# Redesigning a minibinder against a PadR regulator

The surface this minibinder covers is a patch of helices with exposed glycines, a proline and other nonpolar side chains, bordered by a loop rich in arginines and acidic residues. It belongs to a bacterial protein, the transcription regulator PadR N-terminal domain-containing protein.

Target sequence: MTSIKFSPGQPLTPAVFHTLLALVDGDKHGYAIMKDVETQTAGRLKLGPGTLYGTIKRLLAAGLIVEAAERPDPGLDDERRRYYRLTALGRQSAELENQRLLQAVKAAGQKLSDSPLN

Starting binder, 73 residues: QLFEDYGLSDEEFEKKFEEFKKSVEKEVEEKAKAKGGPKELTEKQKEIMFNYSVSYGPEDAEAKKELIEILNQ

Predicted starting complex, target first:
């Protein structure tokens, strides 16, 4: 069995980062994650089911998310939806990526915004 | 790369999900023809299929059978 390797501090893909962010404010099933990611990115990232499936499997294997044990209302969720929950490690990973991105934006601002297009 | 060894790339998963989607749509369409019902999935049915796809993947035959039963109610 080949183990899943998680390397803290390495850049996250957009799918990984935005999926973690979607779960910051509560447990969500896959369709809700996809919609939240679309909103987060103003429509620039629309996760298909294949990308999201692969992303969720990788995050589960790395311990960044878990499947939530309870459903909000069993009578309303007869489609057997799985809900996912951000772990402490998952939150930490998203926070590290956010700091990495802030540094990148700062560097870009120095180089690009010194000559604003307006 | 942050992760290694999931077996398939995202592109390969998307291809498998497209095949899965076409297979499900075909079975649903065939039963809808017999009843004169809608030929295409509703938006609610698409959401259900999306969630099954993400929850169980494109190769879980039991989940696929359950999905088709749900979509045909």
């Amino acid at each position: 069995m080949t183990s899943i390797k998680f390397s803290p501090g390495q850049p996250l893909t957009p799918a990984v980062f935005h999926t973690l962010l979607a779960l910051v404010d509560g447990d969500k099933h896959g369709y809700a994650i996809m919609k939240d990611v679309e909103t987060q990115t103003a429509g620039r990232l629309k996760l298909g089911p294949g990308t999201l499936y692969g992303t969720i499997k990788r995050l589960l294997a790395a311990g960044l998310i878990v499947e939530a044990a309870e459903r909000p209302d069993p009578g309303l969720d007869d489609e057997r939806r799985r809900y996912y929950r951000l772990t402490a490690l998952g939150r930490q990973s998203a926070e590290l990526e956010n700091q990495r991105l802030l540094q990148a934006v700062k560097a870009a601002g120095q180089k690009l915004s010194d000559s604003p297009l307006n | 790369q942050l992760f290694e060894d999931y077996g398939l790339s995202d592109e390969e998963f998307e291809k498998k999900f497209e095949e899965f989607k076409k297979s499900v749509e075909k079975e649903v369409e065939e039963k809808a023809k017999a009843k004169g019902g809608p030929k295409e999935l509703t938006e609610k049915q698409k959401e259900i299929m999306f969630n099954y796809s993400v929850s169980y993947g494109p190769e879980d035959a039991e989940a696929k059978k359950e999905l088709i039963e749900i979509l045909n109610q």

All structures and outcomes here are computed, so however believable they look, none has been measured. Each round alters the parent sequence, meaning the best design so far. Target residues are labelled as such, and all others belong to the binder.

## Round 1: Glu14 to Trp, Ile48 to Leu, Tyr52 to Glu

Problem: Glu14, in helix 2, hydrogen-bonds to target Thr51, including its backbone. Ile48 and Tyr52, in helix 3, touch target Glu79. How do these substitutions fare?

Solution: They bring a large predicted loss, with no reliable binding pose. Tryptophan cannot accept the same hydrogen bonds, and Glu52 may repel target Glu79.

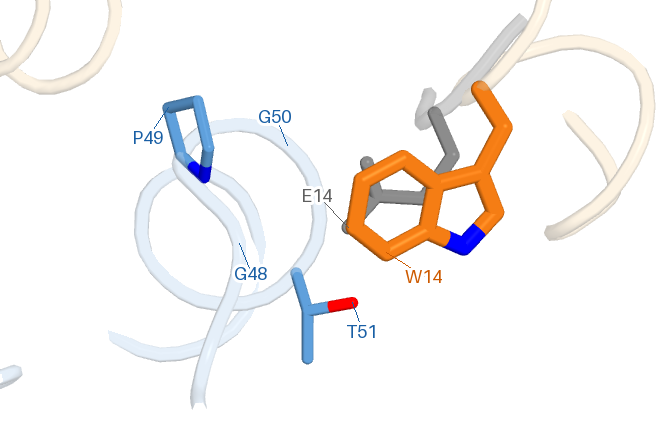
Glu14 to Trp beside target Gly48, Pro49, Gly50 and Thr51, with the old side chain gray, the new orange and the target's residues blue. The close-ups each come from a single predicted structure, whose polar contacts are dashed; the text follows the consensus of the predictions, so the two can differ.

## Round 2: Glu47 to Leu, Phe50 to Leu

Problem: In helix 3, Glu47 forms a salt bridge with target Arg81, while Phe50 nestles among target Tyr31, Met34, Pro49 and Leu52. What does leucine do in their places?

Solution: The pair is predicted to weaken binding. The pose is uncertain, but losing both a charge pair and a broad aromatic face could be responsible.

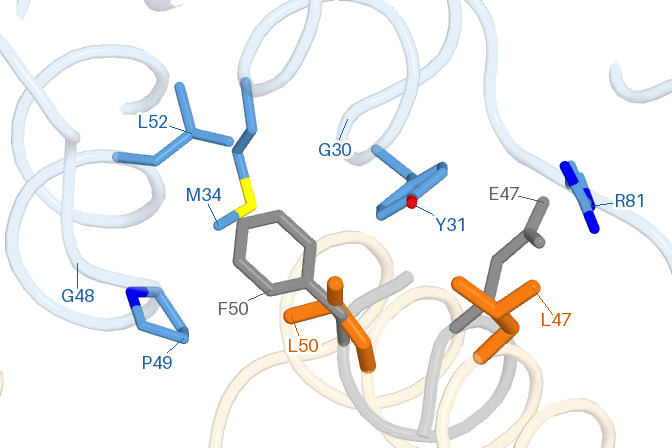
Phe50 to Leu and Glu47 to Leu, with target Tyr31, Met34, Pro49, Leu52 and Arg81.

## Round 3: Glu47 to Trp, Gly57 to Met

Problem: Glu47 also leans on target Tyr31, and the loop residue Gly57 grazes target Tyr53. What happens when both grow?

Solution: The design is far inferior by the score and cannot be placed confidently. Removing the acid may again matter, as may restricting a flexible loop. The starting design remains the parent sequence.

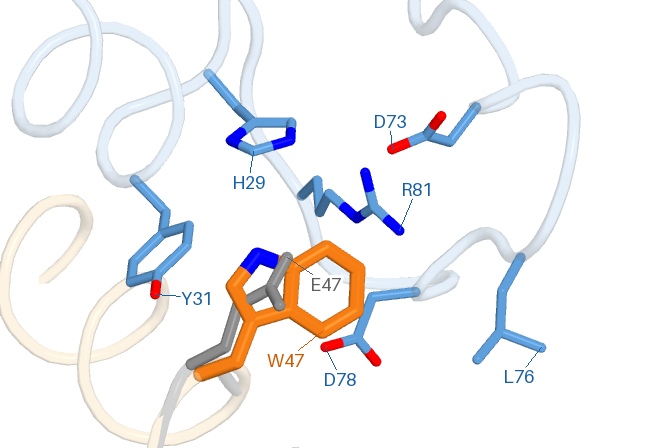
Glu47 to Trp near target His29, Tyr31 and Arg81.

## Round 4: Asp5 to Leu, Asn51 to Asp, Ser55 to Ala

Problem: Asp5, in helix 1, brushes target Thr2. In helix 3, Asn51 hydrogen-bonds to target His29 and the backbone of target Gly30 and Tyr31, while Ser55 bonds through its backbone to target Arg82. What follows?

Solution: The substitutions are predicted to strengthen binding, and all are kept. In a shifted pose, Asp51 retains its hydrogen bonds and adds a salt bridge to target Arg81, while Ala55 simply rests against target Arg82. The added charge pair is a plausible cause, though it is not tested alone.

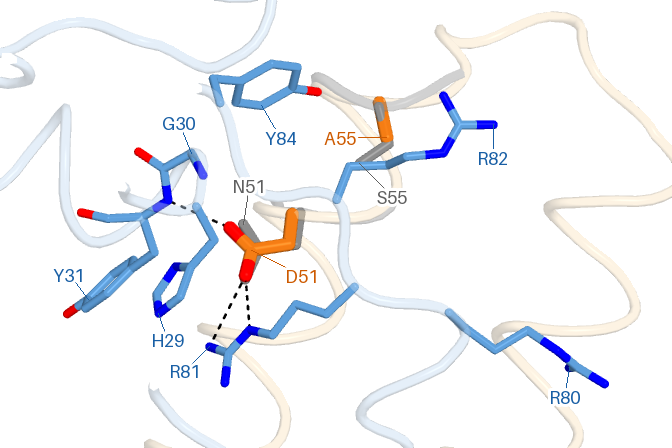
Asn51 to Asp and Ser55 to Ala, with target His29, Gly30, Tyr31, Arg81 and Arg82.

## Round 5: Ala55 to Asp, Ile70 to Tyr

Problem: Ala55 touches target Arg82, and Ile70, in helix 4, meets target Asp77 and Arg80. How do more polar side chains compare?

Solution: They are about level by the score and are not kept. Asp55 hydrogen-bonds to target Arg82 and Tyr84, and Tyr70 to target Asp77. These bonds may only repay the cost of shedding water.

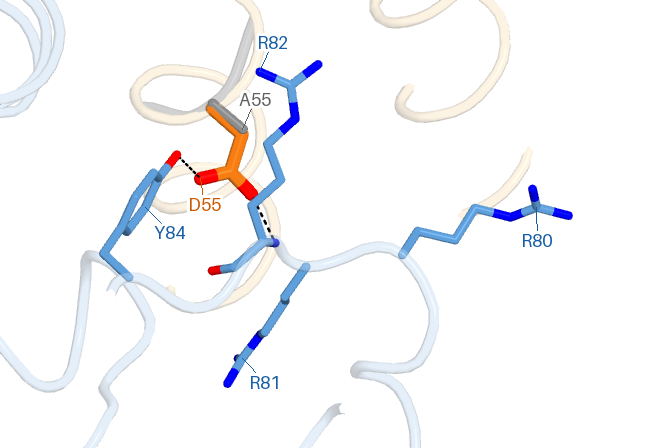
Ala55 to Asp near target Arg80, Arg81, Arg82 and Tyr84.

## Round 6: Phe13 to Leu, Glu14 to Asp

Problem: In helix 2, Phe13 covers target Gly50 and Tyr53, and Glu14 hydrogen-bonds to target Thr51. What comes of shrinking both?

Solution: The result is a predicted gain and a new parent sequence. Leu13 still touches target Gly50, and Asp14 preserves the hydrogen bonds. Shorter side chains may fit more easily against this glycine-rich surface.

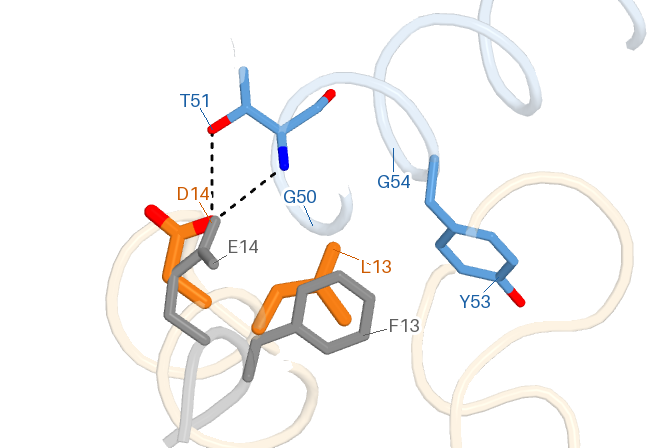
Glu14 to Asp and Phe13 to Leu, with target Gly50, Thr51, Tyr53 and Gly54.

## Round 7: Phe17 to Ala, Glu43 to Lys, Asn72 to Leu

Problem: Phe17, in helix 2, lies across target Pro49, Gly50 and Tyr53. Glu43 in helix 3 and Asn72 in helix 4 make no lasting target contact. Which way does the prediction move?

Solution: The trio is predicted to boost binding and is carried forward. Ala17 touches only target Pro49, but Asp14 now settles against target Gly48 and Thr51, and Leu5 reaches target Tyr53. Removing the ring may let its neighbours approach, although the other substitutions could contribute.

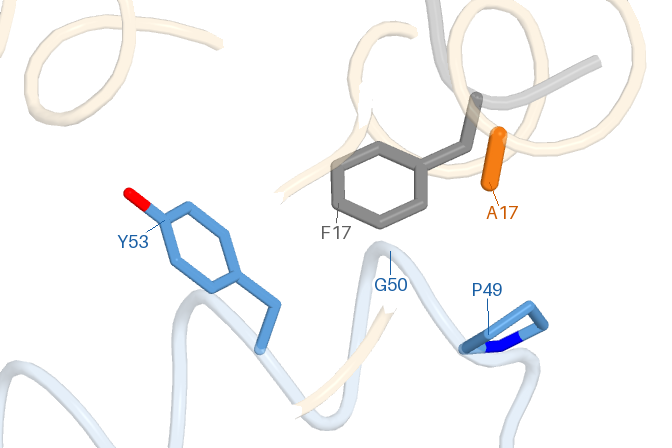
Phe17 to Ala beside target Pro49, Gly50 and Tyr53.

## Round 8: Leu5 to Lys, Ala17 to Ile

Problem: Leu5 sits against target Tyr53, and Ala17 against target Pro49. What do a charged and a branched side chain do here?

Solution: They are predicted to diminish binding sharply. Lys5 loses touch with the target. Ile17 adds a contact with target Gly50, but Asp14, Ser53 and Pro58 each give up packing, suggesting that its bulk props the interface open.

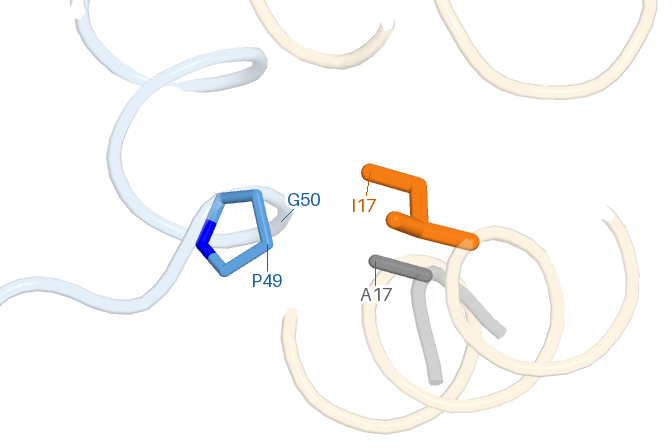
Ala17 to Ile beside target Pro49 and Gly50.

## Round 9: Val54 to Phe, Tyr56 to Ile

Problem: Late in helix 3, Val54 fits against target Pro49 and Leu52, and Tyr56 hydrogen-bonds to target Arg82. What is the effect of replacing both?

Solution: The predicted loss is large, and no dependable pose emerges. Phenylalanine may crowd valine's space, while isoleucine has no hydroxyl to offer the arginine.

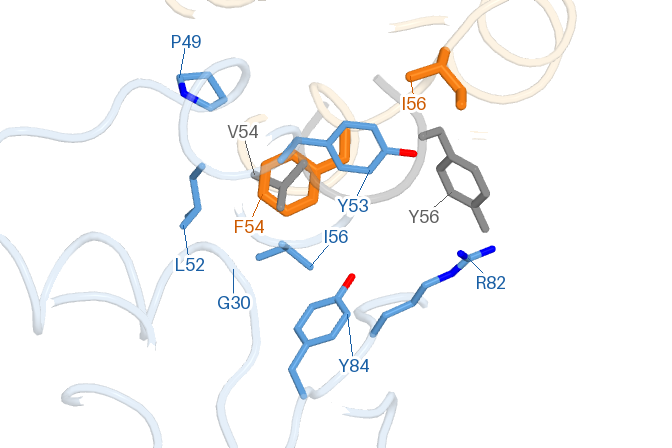
Val54 to Phe and Tyr56 to Ile, with target Pro49, Leu52, Tyr53 and Arg82.

## Round 10: Ala34 to Glu, Glu40 to Val, Ala61 to Glu

Problem: These residues lie in helix 2, a loop and helix 4, respectively, and none steadily touches the target. How does the variant compare?

Solution: Predicted binding is essentially unchanged, so the parent sequence stays. The new side chains also lack steady target contacts, which probably explains the tie.

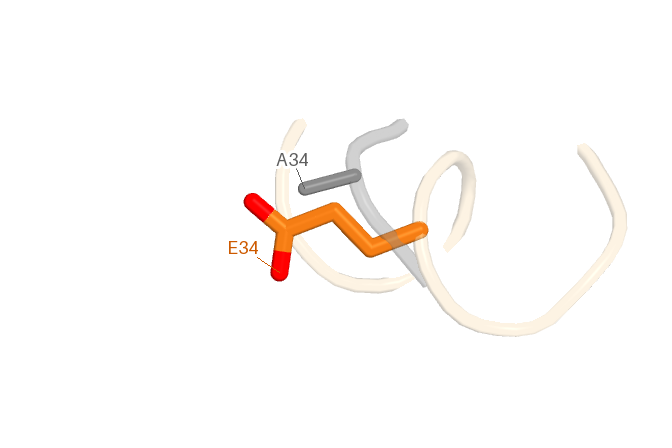
Ala34 to Glu, with no target residue near enough to draw.

## Round 11: Phe50 to Leu, Val54 to Leu

Problem: Phe50 and Val54 both press on target Pro49 and Leu52. How do two leucines serve on this nonpolar patch?

Solution: They are far inferior by the score. Leu50 no longer reaches target Gly30, Gly48 or Leu52, while Leu54 spreads to target Gly30 and Tyr53. Asp10 also loses its salt bridge with target Arg58. Shape appears to matter here, beyond being hydrophobic.

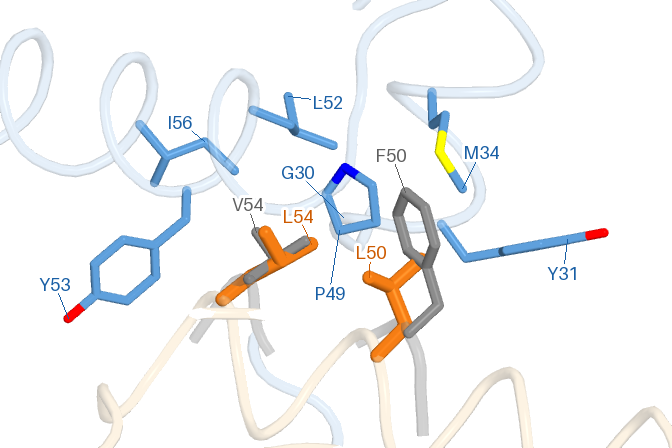
Phe50 to Leu and Val54 to Leu, with target Gly30, Tyr31, Met34, Pro49, Leu52 and Tyr53.

## Round 12: Lys44 to Tyr, Ala55 to Phe, Pro58 to Val

Problem: Lys44, in helix 3, touches target Leu76 and sits near the like charge of target Arg81. Ala55 meets target Arg82, and the loop residue Pro58 meets target Tyr53. What do the substitutions do?

Solution: They are predicted to weaken binding greatly. Tyr44 adds packing against target Asp78 and Arg81. Phe55 reaches target Tyr53, but Leu5, Leu13 and Val58 are out of contact with it. The new rings may displace better contacts, and losing proline may loosen the loop.

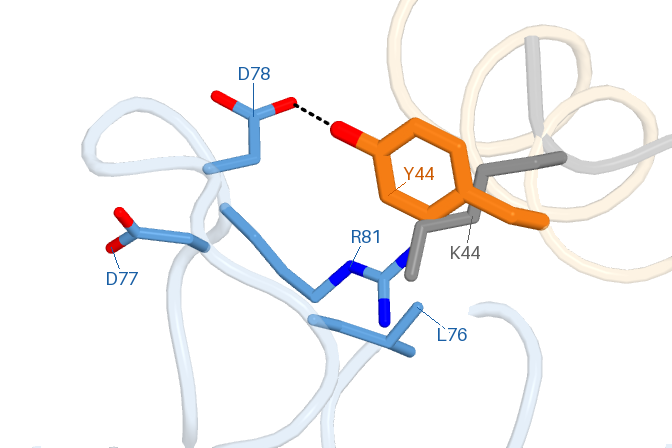
Lys44 to Tyr near target Leu76, Asp77, Asp78 and Arg81.

## Round 13: Asp10 to Pro, Ala55 to Gly

Problem: Asp10, in helix 2, touches target Thr51 and pairs with target Arg58, while Ala55 rests on target Arg82. How do proline and glycine fare?

Solution: They give a predicted loss. Their backbones hydrogen-bond to target Thr51 and Arg82, respectively, but the salt bridge and alanine's packing disappear. Those likely matter more, and glycine may also destabilize helix 3.

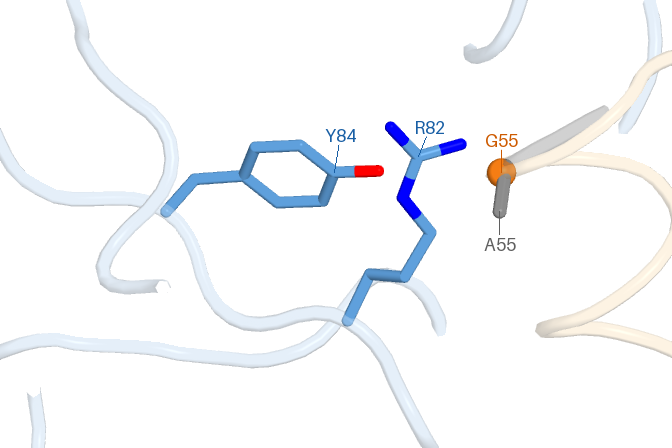
Ala55 to Gly beside target Arg82 and Tyr84.

## Round 14: Tyr6 to Glu, Ala61 to Glu

Problem: In the parent sequence, neither Tyr6 in helix 1 nor Ala61 in helix 4 holds a target contact. What happens when both become acidic?

Solution: The design is roughly equal by the score and is set aside. Neither glutamate finds a steady target partner, so their charges probably matter little.

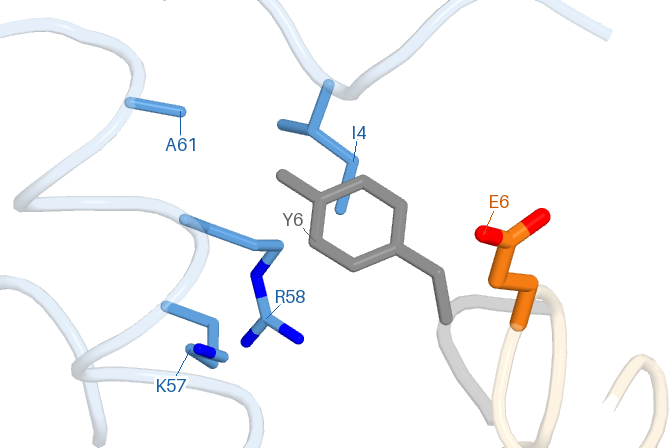
Tyr6 to Glu, with target Ile4, Lys57, Arg58 and Ala61.

## Round 15: Asp14 to Gln, Tyr52 to Gln

Problem: Asp14 hydrogen-bonds to the backbone of target Gly50 and Thr51 and to that threonine's side chain. Tyr52 skims target Arg80. What does glutamine do at each?

Solution: The pair is predicted to diminish binding substantially. The pose shifts, and Gln14 keeps the side-chain bond but loses the backbone bonds, while Gln52 remains peripheral. A neutral amide is probably a poorer partner than a carboxylate for backbone NH groups.

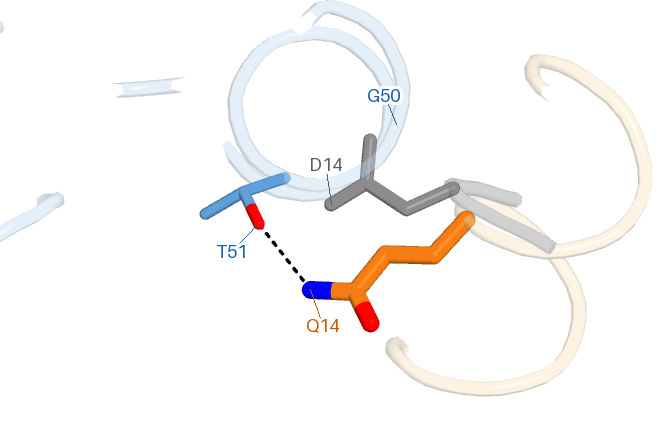
Asp14 to Gln beside target Gly50 and Thr51, with the old binder overlaid on the new pose.

## Round 16: Tyr6 to Gln, Ser53 to Val

Problem: Tyr6 has no regular target partner, and Ser53, in helix 3, touches target Pro49. How does this pair of substitutions compare?

Solution: It is superior by the score, and both join the parent sequence. Gln6 stays free of the target and Val53 keeps the proline contact, while Leu5 and Ala17 lose contacts. The contacts alone do not explain the gain, though nonpolar valine may suit the proline ring better.

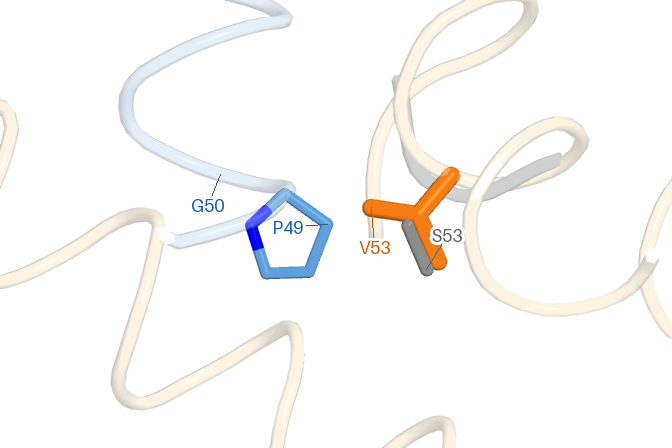
Ser53 to Val beside target Pro49 and Gly50.

## Round 17: Asp14 to Tyr, Ile48 to Tyr, Tyr56 to Gln

Problem: Asp14 hydrogen-bonds to target Gly50 and Thr51, Ile48 leans on target Arg81, and Tyr56 grazes target Tyr53 and Arg82. What results from changing all three?

Solution: A large predicted loss leaves the parent sequence in place. Tyr14 disengages from the target, Tyr48 moves to target Leu76 and Arg80, and Gln56 stays marginal. Losing the aspartate's hydrogen bonds is a likely cause.

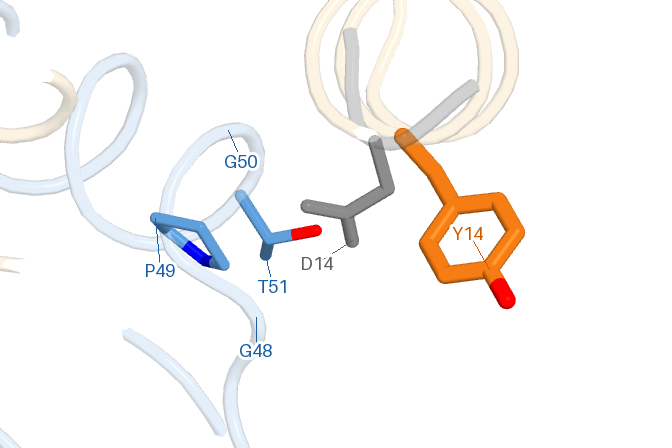
Asp14 to Tyr near target Gly48, Pro49, Gly50 and Thr51.

## The resulting design

The best design comes from round 16, builds on rounds 4, 6 and 7, and is far superior to the start by the score. Its interface is modelled with confidence.

Final sequence: QLFELQGLSDEELDKKAEEFKKSVEKEVEEKAKAKGGPKELTKKQKEIMFDYVVAYGPEDAEAKKELIEILLQ

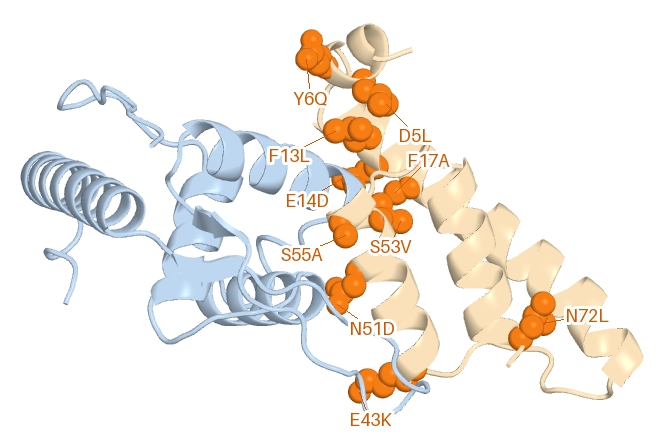
The final complex, with the target pale blue, the binder pale orange and side chains that differ from the start as orange spheres.

## What this target wants

Every round combines substitutions, so preferences at single positions are inferences.

The predictions favor two short acidic anchors aimed at the target's backbone. Asp14 bonds to target Gly50 and Thr51, and Asp51 bonds to target Gly30 and Tyr31 while also engaging target His29 and Arg81. Asp10 and Glu47 add salt bridges to target Arg58 and Arg81, respectively.

They also favor a closely fitted nonpolar cluster around target Pro49, made of aromatic Phe50 and compact Val53 and Val54. Modest side chains suit its surroundings: Leu13 and Pro58 against target Tyr53, Ala55 against target Arg82, and alanine at binder position 17.

The predictions argue against aromatic or neutral replacements for Asp14, leucine in place of Phe50, and removal of the acids at binder positions 10 and 47. Designs that enlarge Ala17 or Val54, or replace Ala55 with phenylalanine or glycine, are also expected to bind more weakly.